Minibinder mutations against a Herpetosiphonaceae thioesterase superfamily protein

The surface covered by the binder ran from a stretch of strand with acidic and hydrophobic side chains, across a helix bearing a tryptophan, to a proline-containing loop and the C-terminal tail. It belonged to a thioesterase superfamily protein from Herpetosiphonaceae, and the binder was a helical minibinder of 63 residues. Structures and outcomes alike were computed, so a prediction rather than an assay settled each comparison.

Target sequence: MTTLLEQTQQLLARMDEREQQLALTLIKRIGKHQAHGAGFTWSLGVVYEDVQPGFSRCSLQIDPGHYNPAGIAHGGVAYSLLDTAMGGAFWTALERPLGCATLELKINYLRPIVAGTIIATAELVERTTRFGILTGRVVNEAGELLALGQGTFAIINYPKE

Starting binder sequence: SSERAELKVQLMMLMFMLGVAIKRYDKMKAQGLDGSEEGRELAARIERLQREADEAARKIAAV

Folding the sequences together gives this model.
Amino acid sequence: MTTLLEQTQQLLARMDEREQQLALTLIKRIGKHQAHGAGFTWSLGVVYEDVQPGFSRCSLQIDPGHYNPAGIAHGGVAYSLLDTAMGGAFWTALERPLGCATLELKINYLRPIVAGTIIATAELVERTTRFGILTGRVVNEAGELLALGQGTFAIINYPKE
Amino acid sequence: SSERAELKVQLMMLMFMLGVAIKRYDKMKAQGLDGSEEGRELAARIERLQREADEAARKIAAV
């Protein structure tokens, strides 16, 4: 019976050195998980720095696993960071055990992202009985604006047990 | 029951907020900033969130 470790070693053996280094980067990233960070955001390396009802700040350290073919971060990276921040800000503002889901997130990409830590903040602007409107921005460590967005999030009920 | 399921979701949300707050506070404490205005606010926030989480957990046990 082949162990998970043996399977991993076999996959690595089929890679060149560059590919192996990327794999190591990804493994290190997922080894730093948060209690809430399972799945997609965990695999990207998204970290919540602060969360309160109606507010959230998330960060992500750019690494080569985030790059598009041109060697800059894929647009989906900043998008995902912002979506995560908006989700946290909105969910924590719900008074009952409700959930939320993204209906729409528009993002304007203002500067290329090459390296370093990027930081998303999100704020709840308005809430109706069915929706929340969130705004947010992504900056680098120097405070330069990298992306700007607005999202609409639906209020949903969690499944009953 | 739906009441128990709702309480579990509430507890999950509280534990999420609490975990983020504790991590942030520990970082401030390592920098010697726990006595600052922000540090004191964060400590108070953690205490409140802990009380709320404990209450939710007690209600779950009673259902």
């Amino acid at each position: 019976m082949t162990t998970l470790l043996e399977q991993t070693q076999q996959l690595l053996a089929r890679m060149d050195e560059r590919e192996q280094q990327l794999a190591l980067t990804l493994i290190k990233r997922i080894g730093k998980h948060q209690a809430h960070g399972a799945g997609f955001t965990w695999s990207l390396g998204v970290v919540y720095e602060d969360v309160q009802p109606g507010f959230s700040r998330c960060s992500l350290q750019i690494d080569p696993g985030h790059y598009n073919p041109a060697g800059i971060a894929h647009g989906g990276v900043a998008y995902s960071l912002l979506d995560t921040a908006m989700g946290g800000a909105f969910w924590t503002a719900l008074e009952r055990p409700l959930g939320c889901a993204t209906l729409e997130l528009k993002i304007n990409y203002l500067r290329p992202i090459v390296a370093g830590t990027i930081i998303a903040t999100a704020e709840l602007v308005e809430r109706t009985t069915r929706f929340g409107i969130l705004t947010g921005r992504v900056v680098n460590e120097a405070g330069e604006l990298l992306a700007l967005g607005q999202g609409t999030f639906a209020i949903i009920n969690y499944p009953k047990e | 029951s739906s009441e128990r399921a709702e309480l579990k979701v509430q507890l999950m949300m509280l534990m999420f907020m609490l975990g983020v707050a504790i991590k942030r506070y520990d970082k401030m404490k390592a920098q010697g900033l726990d006595g600052s205005e922000e540090g004191r606010e964060l400590a108070a926030r953690i205490e409140r969130l802990q009380r709320e989480a404990d209450e939710a957990a007690r209600k779950i046990a009673a259902v």

The binder's first helix made most of the starting interface. Its A5, E6 and V9 lay against the target's loop and tail, its M12, M13, F16 and M17 gathered around target W91 and T92, and its V20 and R24 reached the strand around target D50. The second helix added a salt bridge from binder R45 to target D50. Each step was made on, and compared with, the best design so far, called the parent sequence.

In step 1, our model estimated that M13R boosted binding. The methionine had rested against target W91 and T92. The arginine stayed against W91 and also hydrogen-bonded to the backbone of target L94, E95 and L98. Its long stem probably preserved the packing while its guanidinium group reached carbonyls in the loop. Elsewhere, binder M17 met target P53, and binder K27 formed a salt bridge with target E49. M13R was carried forward.

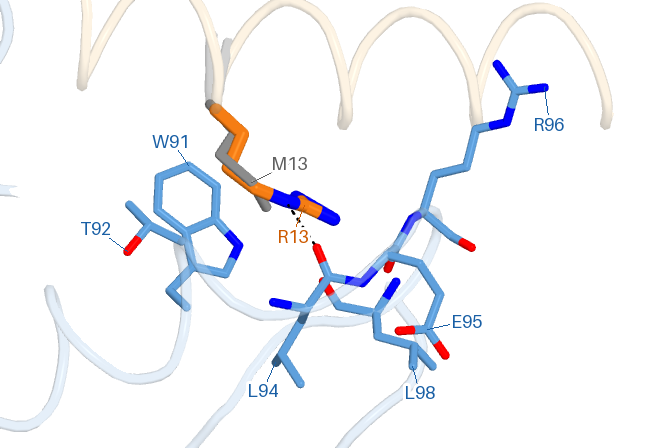
M13R beside target W91, T92, L94, E95 and L98, with the old side chain gray, the new one orange and target residues blue. These views use one predicted model apiece and draw its polar contacts as dashes; the text follows the consensus of the predictions, so the two can differ.

Step 2 tried R13S, and the variant's predicted affinity was far lower than that of the parent sequence. The model could no longer place the binder reliably. Serine can form hydrogen bonds, but it was presumably too short to cover target W91 or reach the loop backbone as arginine had. The mutation was dropped.

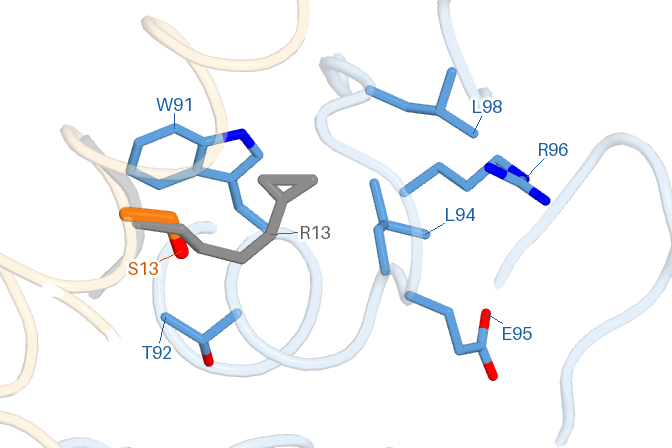
R13S beside target W91, T92 and the loop around E95.

Step 3 combined F16D and R24W, and the modelled strength of binding shrank sharply. No dependable complex emerged. Binder F16 had sat among target Y48, V51, W91 and T92, a largely hydrophobic patch likely to disfavor aspartate, while tryptophan could not replace the salt bridge from binder R24 to target D50. Either mutation might have caused the loss, and neither was kept.

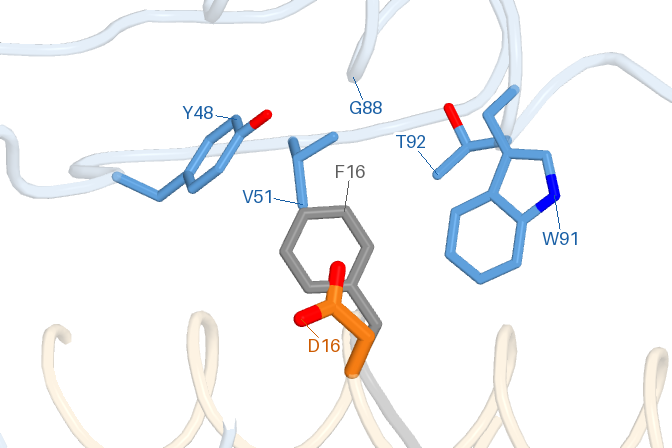
F16D laid onto the parent's pose, with target Y48, V51, G88, W91 and T92.

In simulations of the complex at step 4, the R24K variant was predicted to bind about as favorably as the parent sequence. Lysine kept the salt bridge to target D50 and leaned against that residue, while remaining near the like charge of target R57. Binder V9 lost its contact with target P97. Either positive side chain seemed adequate at position 24, and the parent sequence stood.

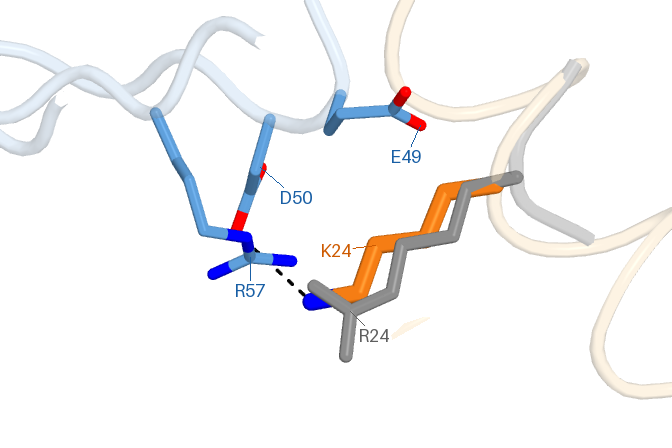
R24K near target E49, D50 and R57.

At step 5, R13Y appeared in the prediction to compromise binding. Tyrosine lay against target T92 and R96, giving up the W91 contact and the backbone hydrogen bonds. Binder V9 traded target Y158 for R96, and binder M17 traded target P53 for V51. The new packing apparently did not make up for arginine's hold on the loop, and R13 stayed.

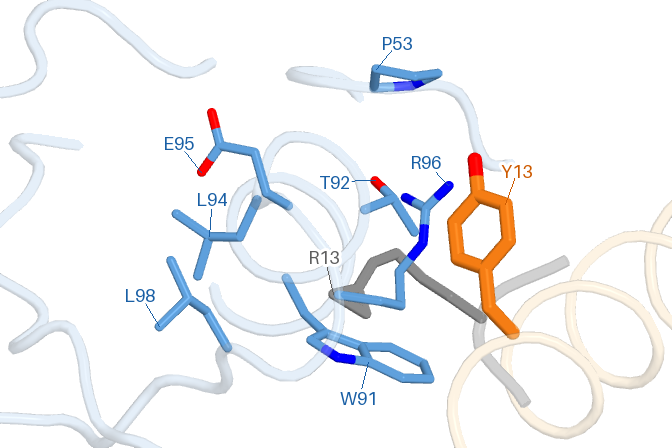
R13Y among target P53, W91, T92 and the loop around R96.

Step 6 introduced K8L, which was predicted to weaken the interaction greatly. Binder K8, on the first helix, had made no lasting contact with the target, yet the variant had no well-defined placement. The contacts did not explain this result, and the lysine was retained.

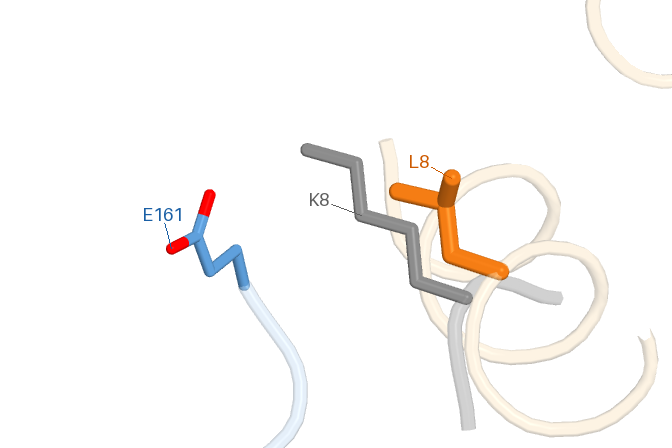
K8L with target E161.

For step 7, our model estimated that E6H, V9F and F16V together diminished binding severely. Binder E6 and V9 had both touched target P97, V9 had also met target Y158, and F16 had occupied the hydrophobic patch. The variant could not be positioned with confidence. Crowding at position 9 and lost bulk at position 16 were plausible causes, but the effects could not be separated. All three mutations were discarded.

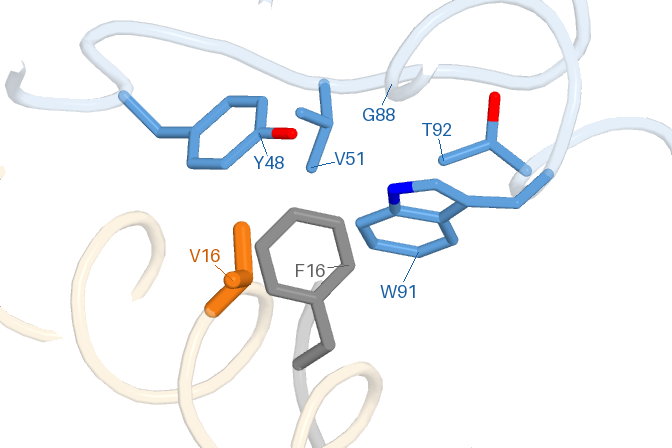
F16V among target Y48, V51, G88, W91 and T92.

Step 8 made F16R alone, and the computed affinity was far lower than that of the parent sequence. The model found no convincing bound arrangement. Arginine is large, but it would bring a charge to the spot where the phenyl ring had met target Y48, V51, W91 and T92. This suggested that the patch needed nonpolar character and that size alone was insufficient. F16 remained.

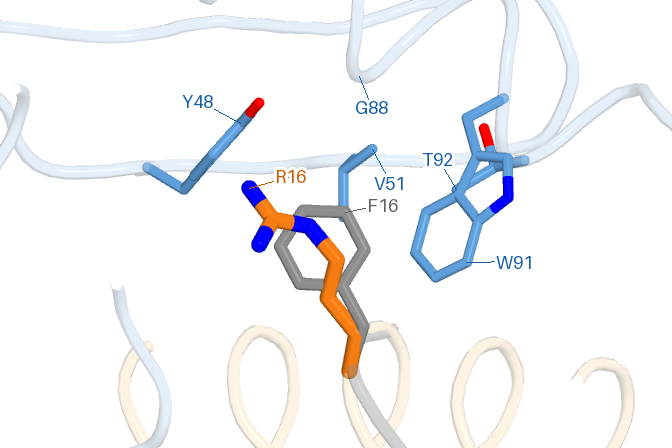
F16R superimposed on the parent's pose, with target Y48, V51, G88, W91 and T92.

With V20I in step 9, the expected strength of binding fell steeply. Binder V20 had fitted against target Y48, D50 and V51, and with isoleucine the binder's position became uncertain. Isoleucine is also hydrophobic and beta-branched but has one more carbon, so the fit against the strand may have left no spare room. Valine was kept.

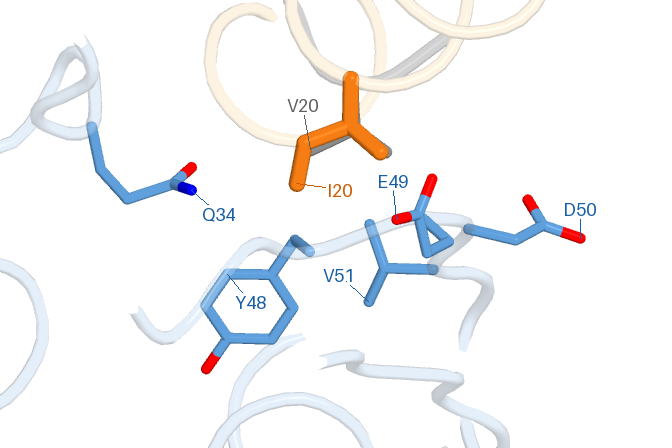
V20I beside target Q34, Y48, E49, D50 and V51.

In the step 10 simulations, the R24E variant was predicted to bind far less favorably than the parent sequence. No trustworthy complex was obtained. The charge reversal removed a salt-bridge partner for target D50 and would place a carboxylate by target E49 and D50. Those costs probably outweighed any attraction to target R57, and the mutation was rejected.

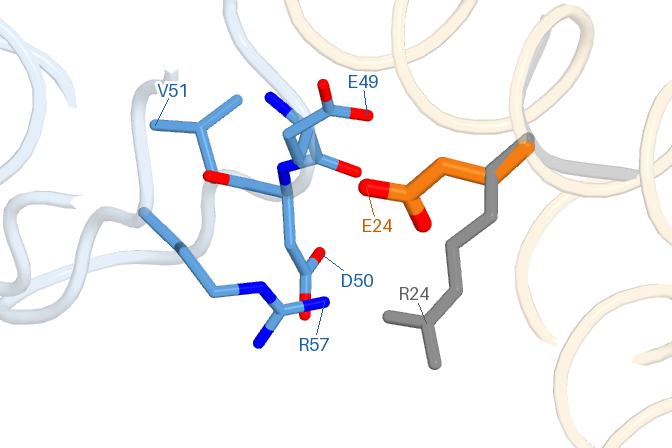
R24E laid onto the parent's pose, with target E49, D50, V51 and R57.

According to the calculation for step 11, R45K appeared to impair binding. On the binder's second helix, lysine kept the salt bridge to target D50 and gained a hydrogen bond to the backbone of target V51, but lost the contact with target Q52. Arginine's broad, flat end may have served better here than charge alone. R45 stayed.

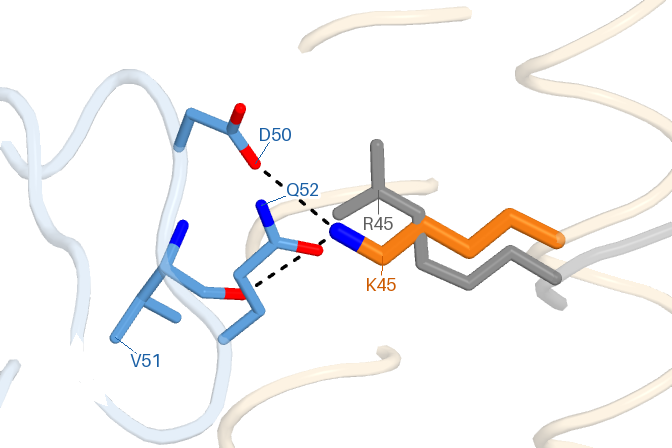
R45K beside target D50, V51 and Q52.

Step 12 paired R13M with D26N, and together they weakened the modelled interaction. Methionine returned to target W91 and T92 without the hydrogen bonds to the loop, while binder position 26 had no stable target contact before or after. The result mirrored step 1 and pointed to the loss of arginine, although D26N was not tested alone. Neither was adopted.

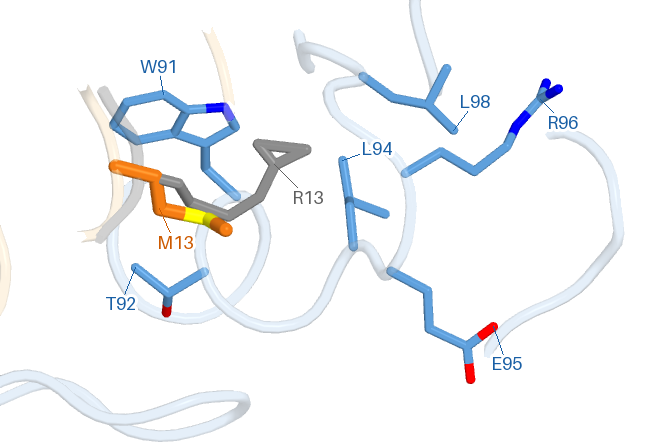
R13M with target W91, T92, L94, E95, R96 and L98.

In step 13, our model estimated that M12E improved binding. Both side chains lay against target W91, and no new polar contact appeared, so the contacts left the gain unexplained. One possibility was that glutamate's methylene groups supplied enough packing while its charge stayed in water. M12E joined the parent sequence.

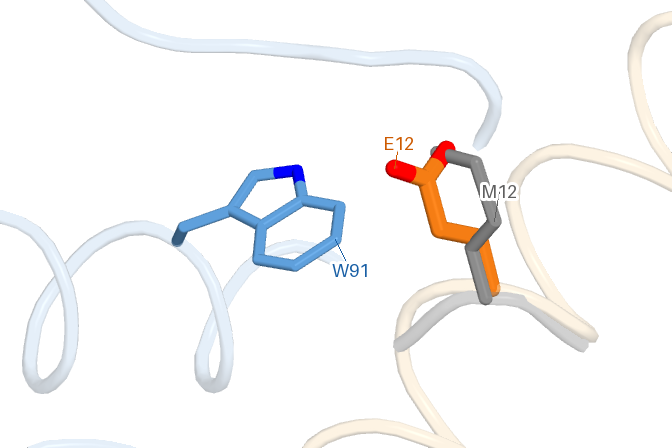
M12E beside target W91.

Step 14 combined A5G and R13S, and predicted affinity dropped far below that of the parent sequence. The binder had no clear position on the target. Its A5 had only grazed target P159 and E161, whereas R13 had hydrogen-bonded to the backbone of target W91, L94, R96 and L98. R13S alone had done similar damage in step 2, though glycine may also have loosened the helix. Both were dropped.

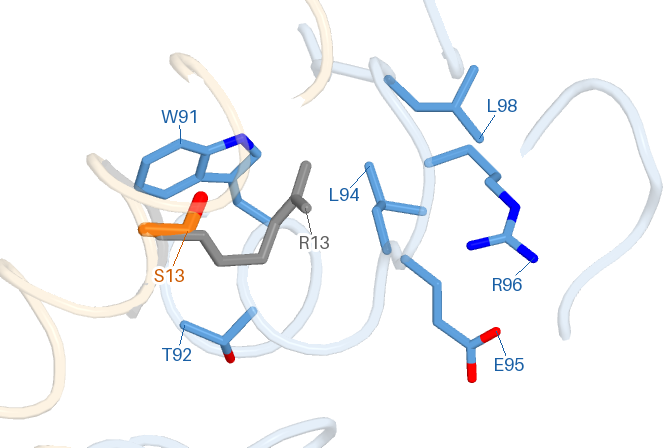
R13S overlaid on the parent's pose, with target W91, T92, L94, R96 and L98.

For the K23E variant of step 15, the computed strength of binding held about steady. Binder K23 had just brushed target Q34 and V47, and glutamate formed a hydrogen bond to Q34. A bond at the rim of an interface competes with water, which may be why it brought no clear benefit. The parent sequence was unchanged.

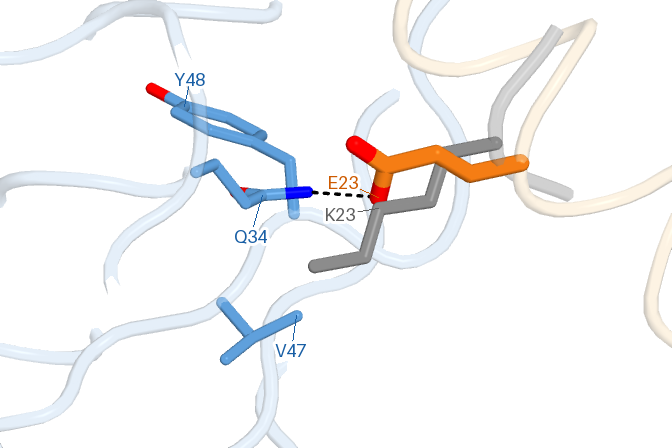
K23E near target Q34, V47 and Y48.

Step 16 brought R24K, E37P and L42V, and this variant was predicted to bind more favorably than the parent sequence. Binder K24 kept the packing and salt bridge with target D50, still close to target R57. Positions 37 and 42, on the binder's second helix, made no persistent target contact in either form. Since R24K had been neutral in step 4, an effect within the binder was possible, but the contacts offered no explanation. All three were carried forward.

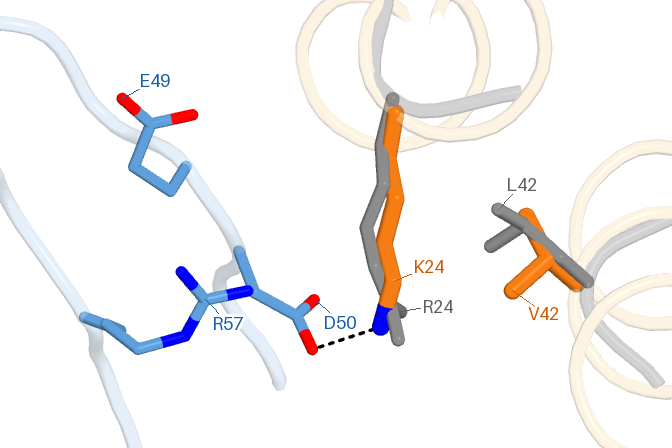
R24K and L42V, with target E49, D50 and R57.

At step 17, R13L appeared in the model to compromise binding severely. Leucine still touched target W91 and T92, but the contact with target E95 and the hydrogen bonds to the backbone of L94 and R96 were gone, and the binder shifted on the surface. As with methionine, nonpolar packing seemed a poor substitute for anchoring the loop. R13 was retained.

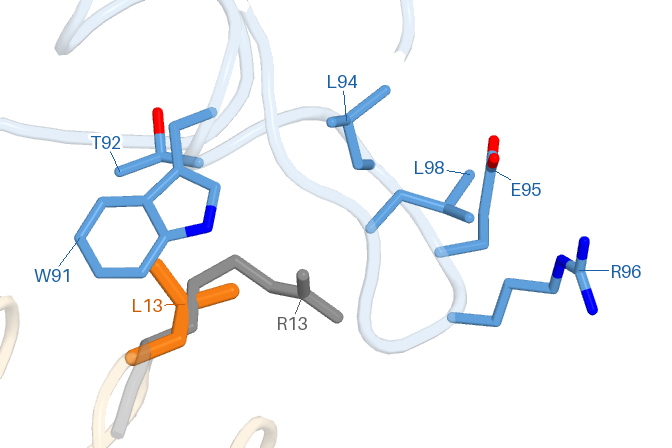
R13L beside target W91, T92, L94, E95 and R96.

Step 18 tried K59Q, which left the predicted interaction essentially alone. This position, late in the binder's second helix, had no consistent contact with the target as either residue, so its charge probably mattered little. The mutation was not taken up.

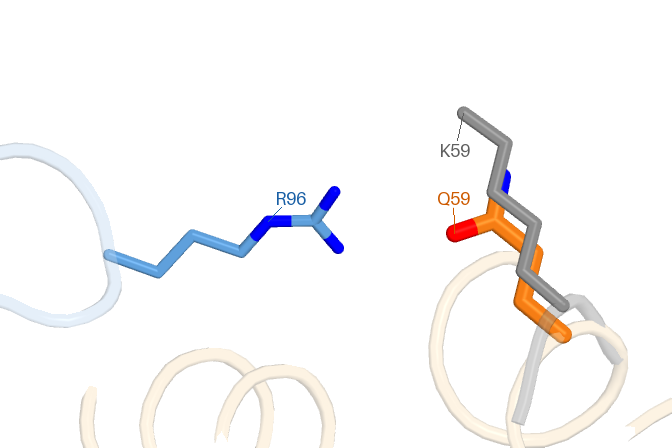
K59Q with target R96.

In step 19, our model estimated that Q10I with K23E boosted binding. Binder Q10 had lacked a regular partner, whereas isoleucine settled against the nonpolar ring of target P97. Binder E23 both hydrogen-bonded to and rested on target Q34, which the lysine had only skimmed. K23E had been neutral on an earlier parent sequence, hinting at a role for the new hydrophobic contact, but Q10I was never isolated and the gain belonged to the pair. Both were kept.

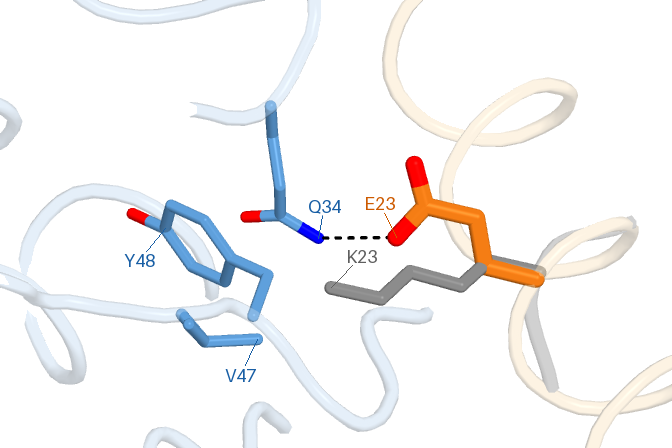
K23E beside target Q34, V47 and Y48.

The step 19 design was the best overall and was predicted to bind far better than the start, with a confidently modelled interface. It carried Q10I, M12E, M13R, K23E, R24K, E37P and L42V.

Final binder sequence: SSERAELKVILERLMFMLGVAIEKYDKMKAQGLDGSPEGREVAARIERLQREADEAARKIAAV

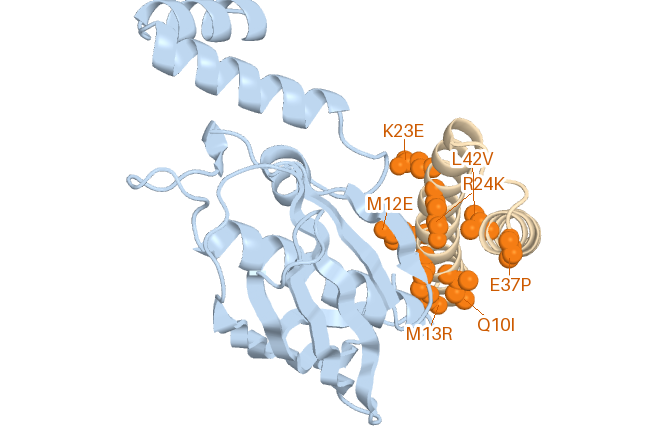
The final complex, with the target pale blue, the binder pale orange and side chains that differ from the start as orange spheres.

Overall, the predictions favored a binder helix with arginine at position 13, lying against target W91 and hydrogen-bonding to the backbone of the following loop. They favored phenylalanine at 16 on the patch formed by target Y48, V51, W91 and T92, and a compact valine at 20 against the strand. The acidic part of that strand was best met with positive charge: arginine or lysine at 24 and arginine at 45 for target D50, with binder K27, never varied, pairing with target E49. Around this core, the predictions preferred glutamate at 12 and, as a pair, isoleucine at 10 against target P97 and glutamate at 23 by target Q34. The binder changes they disfavored were serine, leucine, methionine or tyrosine at 13, a charge at 16, the bulkier isoleucine at 20, a negative charge at 24, lysine at 45, and leucine in place of K8, even though that lysine had no steady partner on the target.